Mutations in a Minibinder Against the Flagellar Protein FlbD

The target is the flagellar protein FlbD from Actinomycetes, possibly a single domain of it.

Target sequence: MIICTRRNGTSFALNPDLIERIEATPDTVITLVSGTKYVVAEPVDDLVHAVRDFRASVLIATNTPPSPDVPRQARLRSVSNPES

Starting binder sequence: SFNPMIMDIEEMYEYAKKMAGGSPKDAIKGMEKLFEENPELRKMPPASYRKMRKIFKRLAAKD

Backbone model:
Amino acid sequence: MIICTRRNGTSFALNPDLIERIEATPDTVITLVSGTKYVVAEPVDDLVHAVRDFRASVLIATNTPPSPDVPRQARLRSVSNPES
Amino acid sequence: SFNPMIMDIEEMYEYAKKMAGGSPKDAIKGMEKLFEENPELRKMPPASYRKMRKIFKRLAAKD
Repeated sequence: MIICTRRNGTSFALNPDLIERIEATPDTVITLVSGTKYVVAEPVDDLVHAVRDFRASVLIATNTPPSPDVPRQARLRSVSNPES
Repeated sequence: SFNPMIMDIEEMYEYAKKMAGGSPKDAIKGMEKLFEENPELRKMPPASYRKMRKIFKRLAAKD
């Protein structure tokens, strides 16, 4: 899911798999495969980055246990990765 | 229940609130319960999760 903001300030989560295209005309418009359109406040570049981050997170979620808050000690131990 | 493909954050906020006791102060706990129950939500990127959490806090402050 990525987060989009409507012109009225309300927000929605959207699965990027539904997106057909994103255009700037001059407002940012998301067109879904269904034909539905959303006019959103985010710039196209921000949405493109969010879509790429979603795809990376889908890959991580399928291969990695949920551990979104890695302690600093665990990050420092990546050099010697704990073997237990 | 949610449509895992498109979700209004204000509707998620109201549902999450109900799951955790119905008070604005319980909204974050309710959001965490939503993520526990919905594997599709756990695919959300960390940056998007933080943005959603910020929106929930903003809605709770107005509620």

All structures and binding effects described here are computed predictions, not experimental findings.

1. The first mutant carries D8P. In the starting binder, which is the initial baseline, D8 lies in a strand and forms a salt bridge with target R6. The binder bearing D8P is predicted to hold the target less well, and the mutation is dropped. Proline only grazes target S11 and F12. It has no charge to offer the arginine, and its ring may also suit the strand poorly.

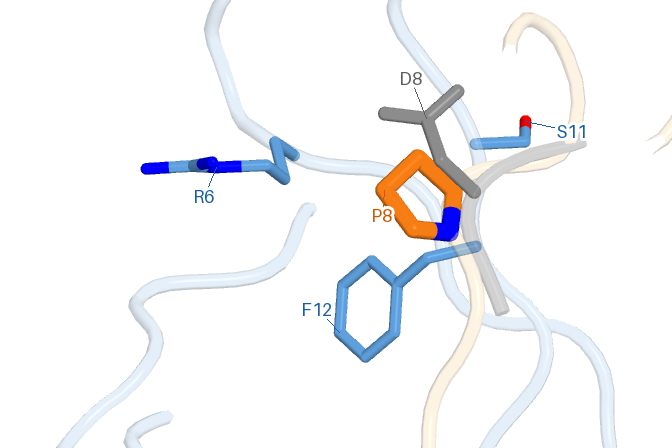
D8P near target R6, S11 and F12, with the old side chain in gray, the new one in orange and target residues in blue. Only one of the repeated predictions is pictured each time, with dashes for its possible hydrogen bonds; the text goes by what most predictions agree on, which may be fewer bonds.

2. K51A alters the binder's fourth helix, where K51 rests on target I3 and forms a salt bridge with target E42. Predicted binding is impaired, so lysine stays. Alanine makes no lasting contact, presumably being too short for the isoleucine and lacking a charge for the glutamate.

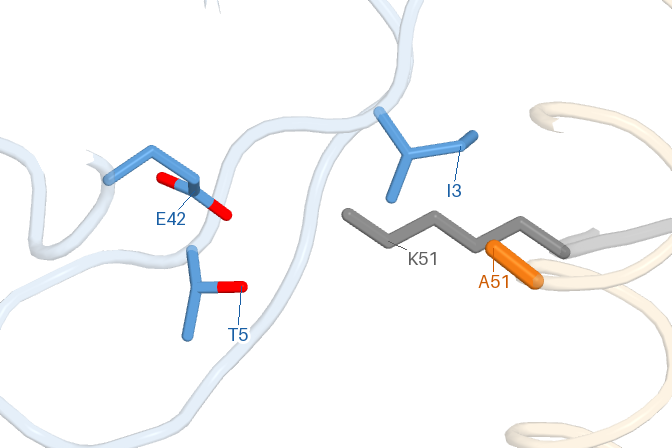
K51A with target I3, T5 and E42.

3. This mutant combines M5F, I6V and I9A. Binder M5 lies against target N15 and L18, I6 against L14 and L18, and I9 against S11, F12 and A13. Under these mutations, computed affinity falls, and none is kept. F5 preserves the methionine's contacts, but V6 only brushes its neighbours and A9 loses target F12 and A13. Binder M52 gains contact with target I3. The two smaller side chains plausibly cost hydrophobic packing, although neither is tested alone.

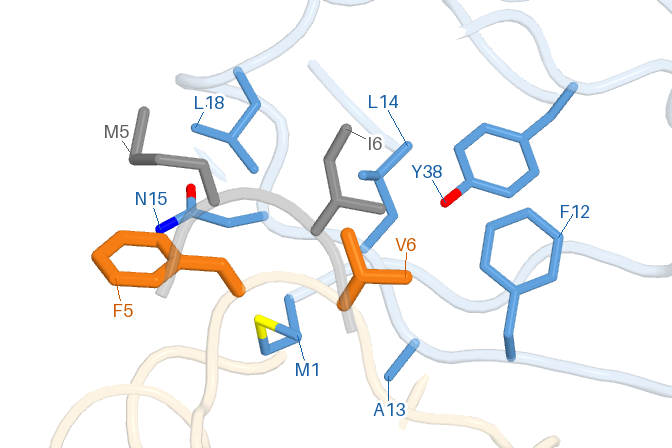
M5F and I6V among target residues including F12, L14, N15 and L18.

4. S48H replaces a serine in the fourth helix that scarcely reaches target M1, I2 and I3. The prediction is enhanced binding, and this mutant becomes the baseline. Histidine packs against target I2, I3 and A50 and hydrogen-bonds to the backbone of I3. Its ring probably fills space that serine leaves empty while supplying a polar partner for that backbone. Binder I6 also gains target F12, and binder L41 and K43 engage target M1.

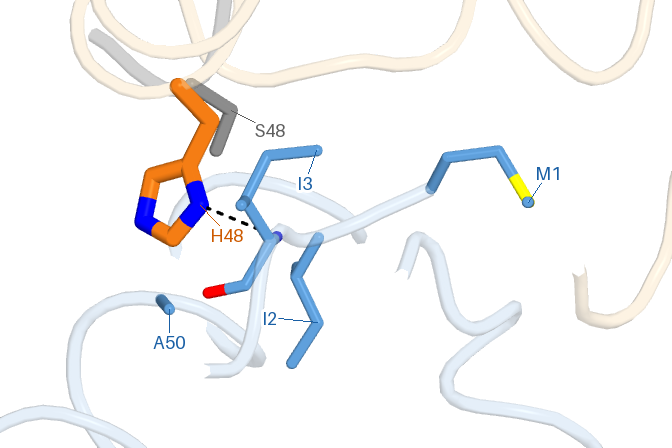
S48H with target M1, I2, I3 and A50.

5. H48T exchanges that histidine, with its packing and hydrogen bond, for threonine. The mutant is predicted to underperform the baseline, so histidine remains. T48 still meets target I2 and I3 but loses A50 and the hydrogen bond, and binder L41 and K43 release target M1. A small polar side chain apparently cannot match the ring's reach.

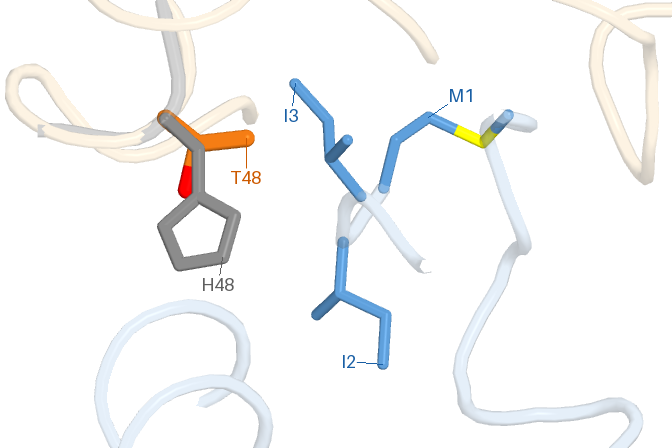
H48T with target M1, I2 and I3, the old binder laid onto the new pose.

6. P4G, M19E and H48S enter together. Binder P4 grazes target M1, M19 has no persistent target contact, and H48 sits against target I2, I3 and A50. The binder bearing them is expected to bind far more weakly and is discarded. S48 again makes only faint contact, E19 makes none, G4 skims target N15 and L18, and binder M5 loses its hold on both. Removing histidine probably contributes, and glycine may loosen the loop, but the effects cannot be separated.

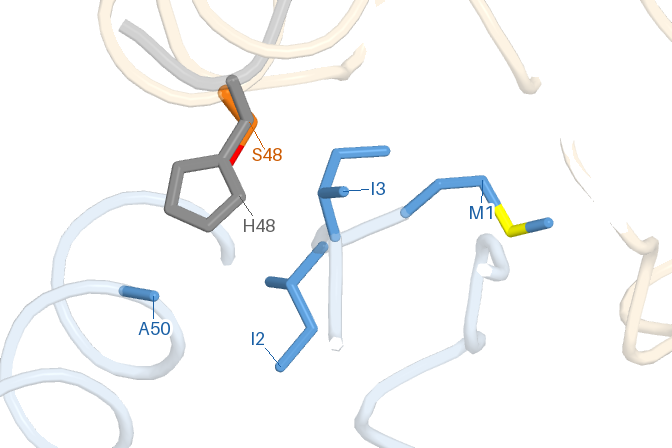
H48S with target M1, I2, I3 and A50.

7. D8P is now made in the H48 baseline, where binder D8 still pairs with target R6. Modelled binding is again impaired, and aspartate is retained. Proline merely brushes target S11 and F12, suggesting that the salt bridge, or an unconstrained strand, matters in both backgrounds.

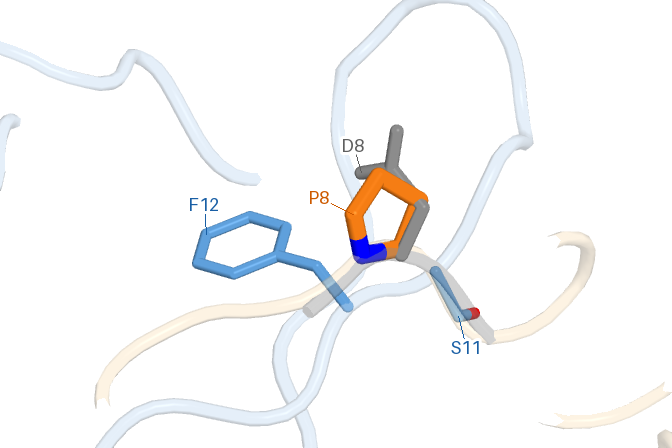
D8P with target S11 and F12, the old binder laid onto the new pose.

8. M5N changes a binder loop residue that packs on target N15 and L18 and shares a backbone hydrogen bond with N15. Under M5N, predicted affinity hardly moves, and the baseline stands. Asparagine keeps the backbone bond and the L18 contact and adds a hydrogen bond to N15, while binder K43 loses its backbone bond to target M1. The polar gain may roughly offset these losses of packing and bonding.

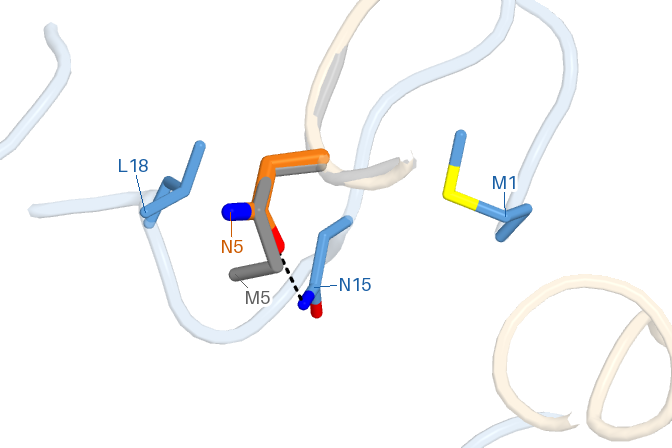
M5N with target M1, N15 and L18.

9. K51A is made in the current baseline, where the lysine hydrogen-bonds to target T5 as well as meeting I3 and E42. The prediction is greatly reduced binding, and the mutation is rejected. Alanine holds none of these partners. Lysine seems suited to the site because its hydrocarbon stem covers the isoleucine while its charged tip reaches polar groups.

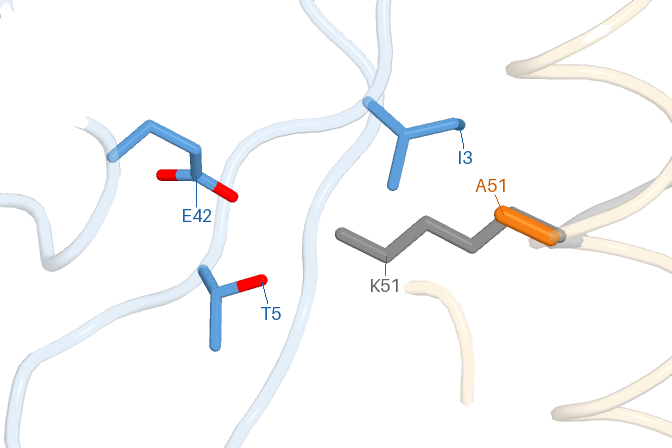
K51A with target I3, T5 and E42.

10. M44F alters a binder loop methionine that lies on target M1 and I3. The mutant ranks far below the baseline in predicted binding, so methionine stays. Phenylalanine keeps both contacts and adds target I2 and A13, while binder M5 stops packing on target N15. The added contacts do not explain the decline; a rigid ring may crowd a space that flexible methionine fits.

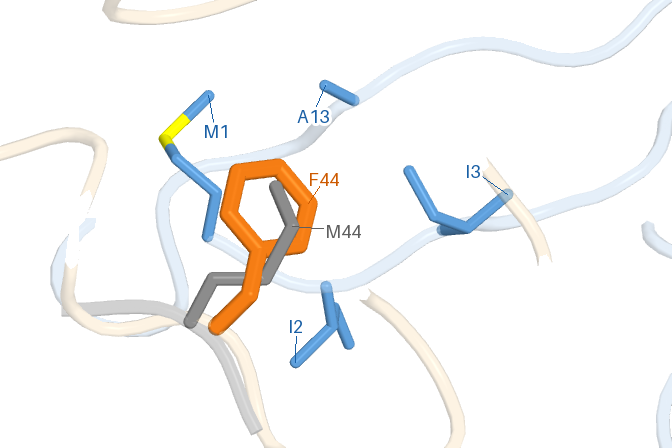
M44F with target M1, I2, I3 and A13.

11. This mutant combines P4F, M5N and I9V. Binder P4 grazes target M1, M5 lies on N15 and L18, and I9 covers S11, F12 and A13. The binder bearing all three is predicted to bind more tightly and becomes the baseline. F4 touches target M1 and N15 only lightly, N5 adds its hydrogen bond to N15, and V9 keeps S11 and F12 but gives up A13. Because M5N alone is neutral, the gain probably involves the other mutations or the combination, though the contacts offer no clear cause.

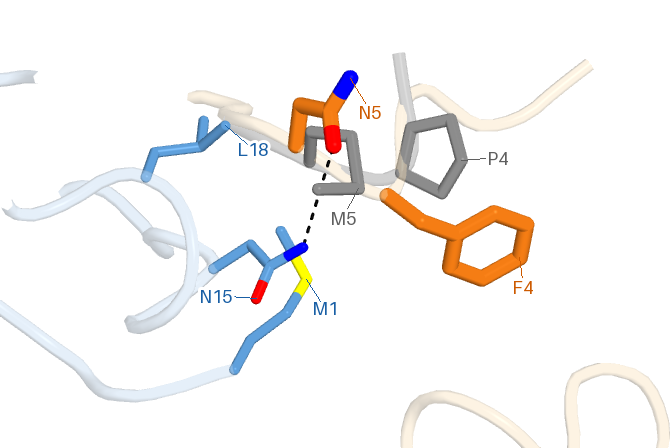
M5N and P4F with target M1, N15 and L18.

12. V9T, M12W and K43Y change binder residues that rest, respectively, on target S11 and F12, on A13, and on F54 and V58. Predicted binding is severely impaired, and the set is dropped. T9 adds a hydrogen bond to the backbone of target S11, W12 reaches M1, and Y43 extends to S57 and A61. The binder also shifts on the target, perhaps to accommodate the two large rings, but no single mutation can be blamed.

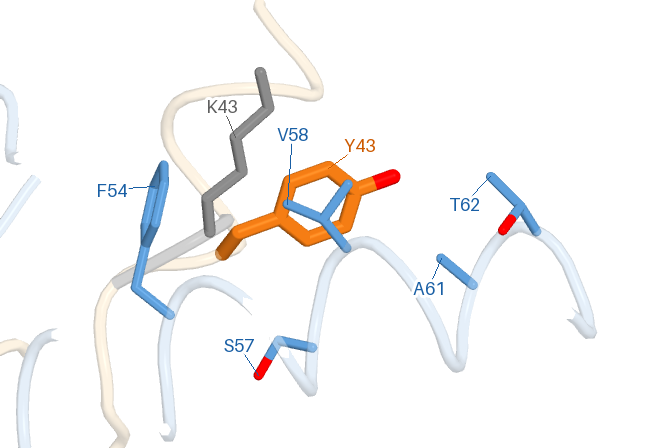
K43Y with target F54, S57, V58, A61 and T62.

13. M44Y replaces the binder methionine lying on target M1 and I3. Under this mutation, computed affinity drops sharply, and methionine is kept. Tyrosine adds target A13, while binder I6 loses target F12. The parallel with phenylalanine suggests that aromatic bulk here disturbs the neighbouring binder strand and loop.

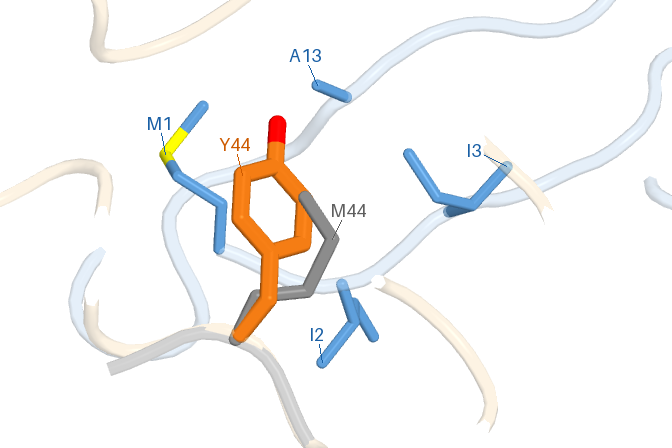
M44Y with target M1, I2, I3 and A13.

14. M19L lies in the binder's first helix, where methionine has no persistent target contact. The prediction is essentially no effect on binding, and the baseline is unchanged. Leucine also stays clear of the target, as befits a conservative exchange away from the interface.

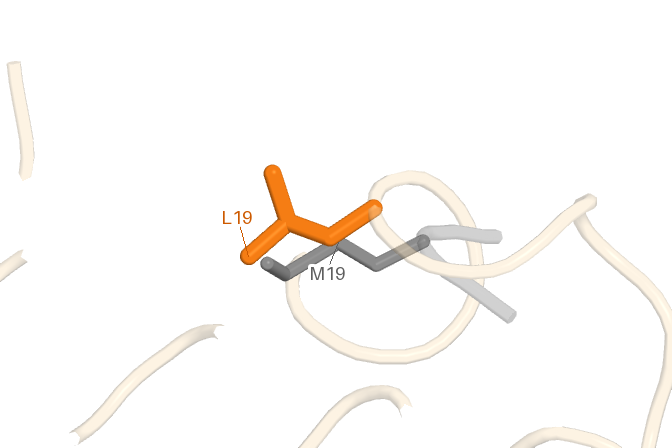
M19L, with no target residue close enough to be drawn.

15. L41M changes a residue in the binder's third helix that packs on target M1. The mutant is predicted to underperform the baseline and is set aside. Methionine keeps that contact, but the pose moves and binder I6 trades target F12 for L18. Branched leucine may seat the binder more precisely.

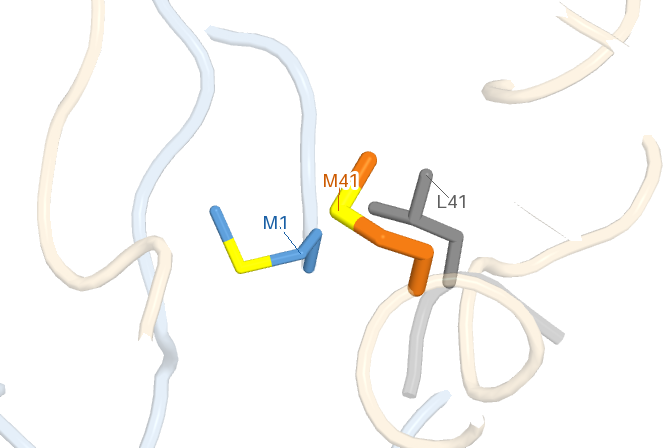
L41M with target M1.

16. I6E, V9I and K43R are introduced together. Binder I6 lies against target F12, L14 and Y38, V9 against S11 and F12, and K43 against F54 and V58. The binder bearing them is expected to bind much less well and is discarded. E6 exchanges its packing for a hydrogen bond to target Y38, I9 regains A13, and R43 bonds to the backbone of M1 but loses V58. The pose shifts, and binder L41 leaves target M1. A charge in a hydrophobic patch is a likely liability.

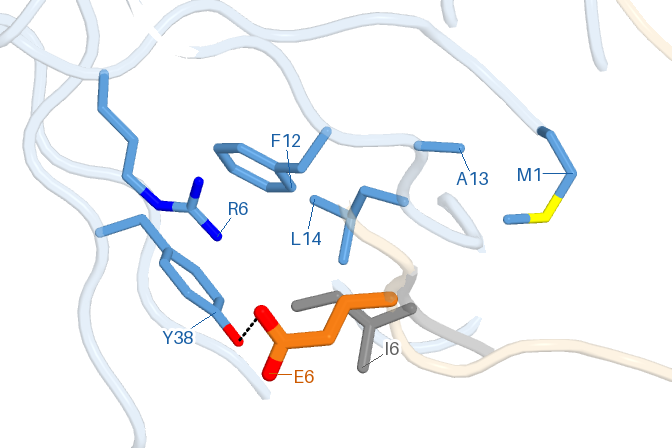
I6E among target residues including F12, L14 and Y38.

17. This mutant carries F4P, V9I and K43R. Binder F4 brushes target M1 and N15, V9 lies on S11 and F12, and K43 on F54 and V58. Modelled binding is impaired, so the baseline holds. P4 grazes only target M1, I9 regains A13, R43 adds a backbone bond to M1, and binder I6 moves from target F12 to L18. The milder decline than in the preceding mutant is consistent with a cost for I6E. It also hints that F4 or V9 helps, although K43R confounds the comparison.

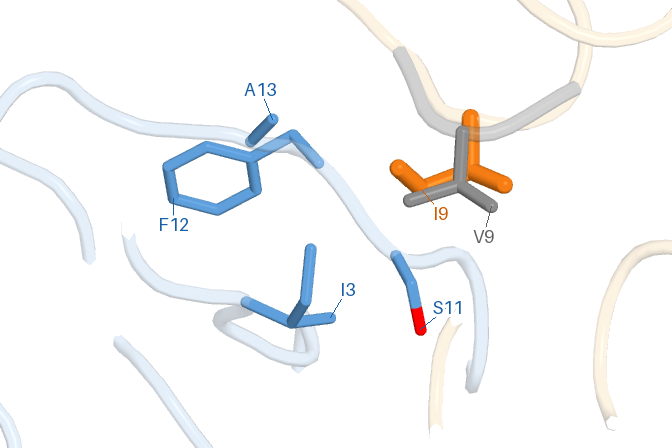
V9I with target I3, S11, F12 and A13.

18. D8Y, E40Q and I55M are combined. Binder D8 forms its salt bridge with target R6, while E40 scarcely touches target M1, and I55 only skims I3 and S11. Under these mutations, predicted affinity falls steeply, and none is kept. Y8 hydrogen-bonds to target R6 and packs on R6 and F12, Q40 engages M1, and M55 meets S11, while binder I6 loses target F12. Losing the charge pair may outweigh these additions, in keeping with D8P, but that effect is not isolated.

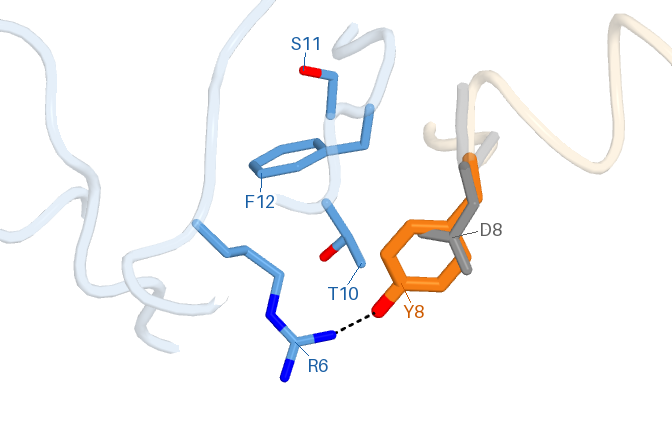
D8Y with target R6, T10, S11 and F12.

The best design is mutant 11, which carries P4F, M5N, I9V and S48H. Its modelled interface is confident, and it is predicted to bind far better than the starting binder.

Final binder sequence: SFNFNIMDVEEMYEYAKKMAGGSPKDAIKGMEKLFEENPELRKMPPAHYRKMRKIFKRLAAKD

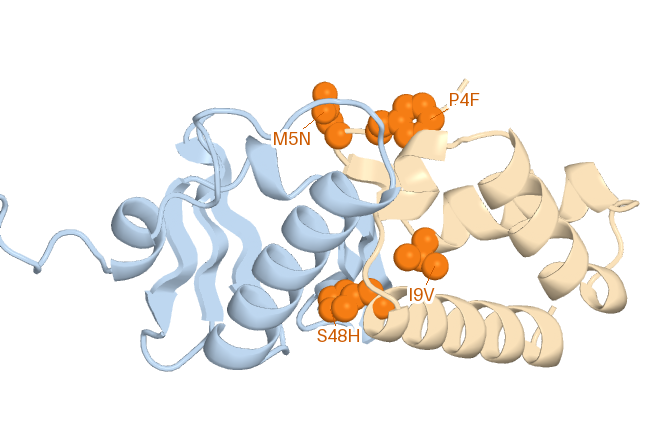
The final complex, with the target in pale blue, the binder in pale orange and side chains that differ from the start as orange spheres.

The predictions favor a binder whose residues 5, 7 and 9 form backbone hydrogen bonds with target N15, A13 and S11. Along this stretch they favor isoleucine at 6 against target F12, L14 and Y38, aspartate at 8 opposite target R6, and a branched hydrophobic residue at 9. Position 5 accepts methionine or asparagine, while F4 and V9 are supported only in combination.

Around the target's N-terminus, the preferred binder residues are leucine at 41 and flexible methionine at 44 on target M1, histidine at 48 against I2, I3 and A50, and lysine at 51 spanning I3 and E42. Binder K43 and P45 cover the target helix around F54. The predictions disfavor aromatic rings at 44, small residues at 48 or 51, proline at 8 and probably a negative charge at 6. Additional contacts alone are a poor guide, since several mutants gain them while losing predicted affinity.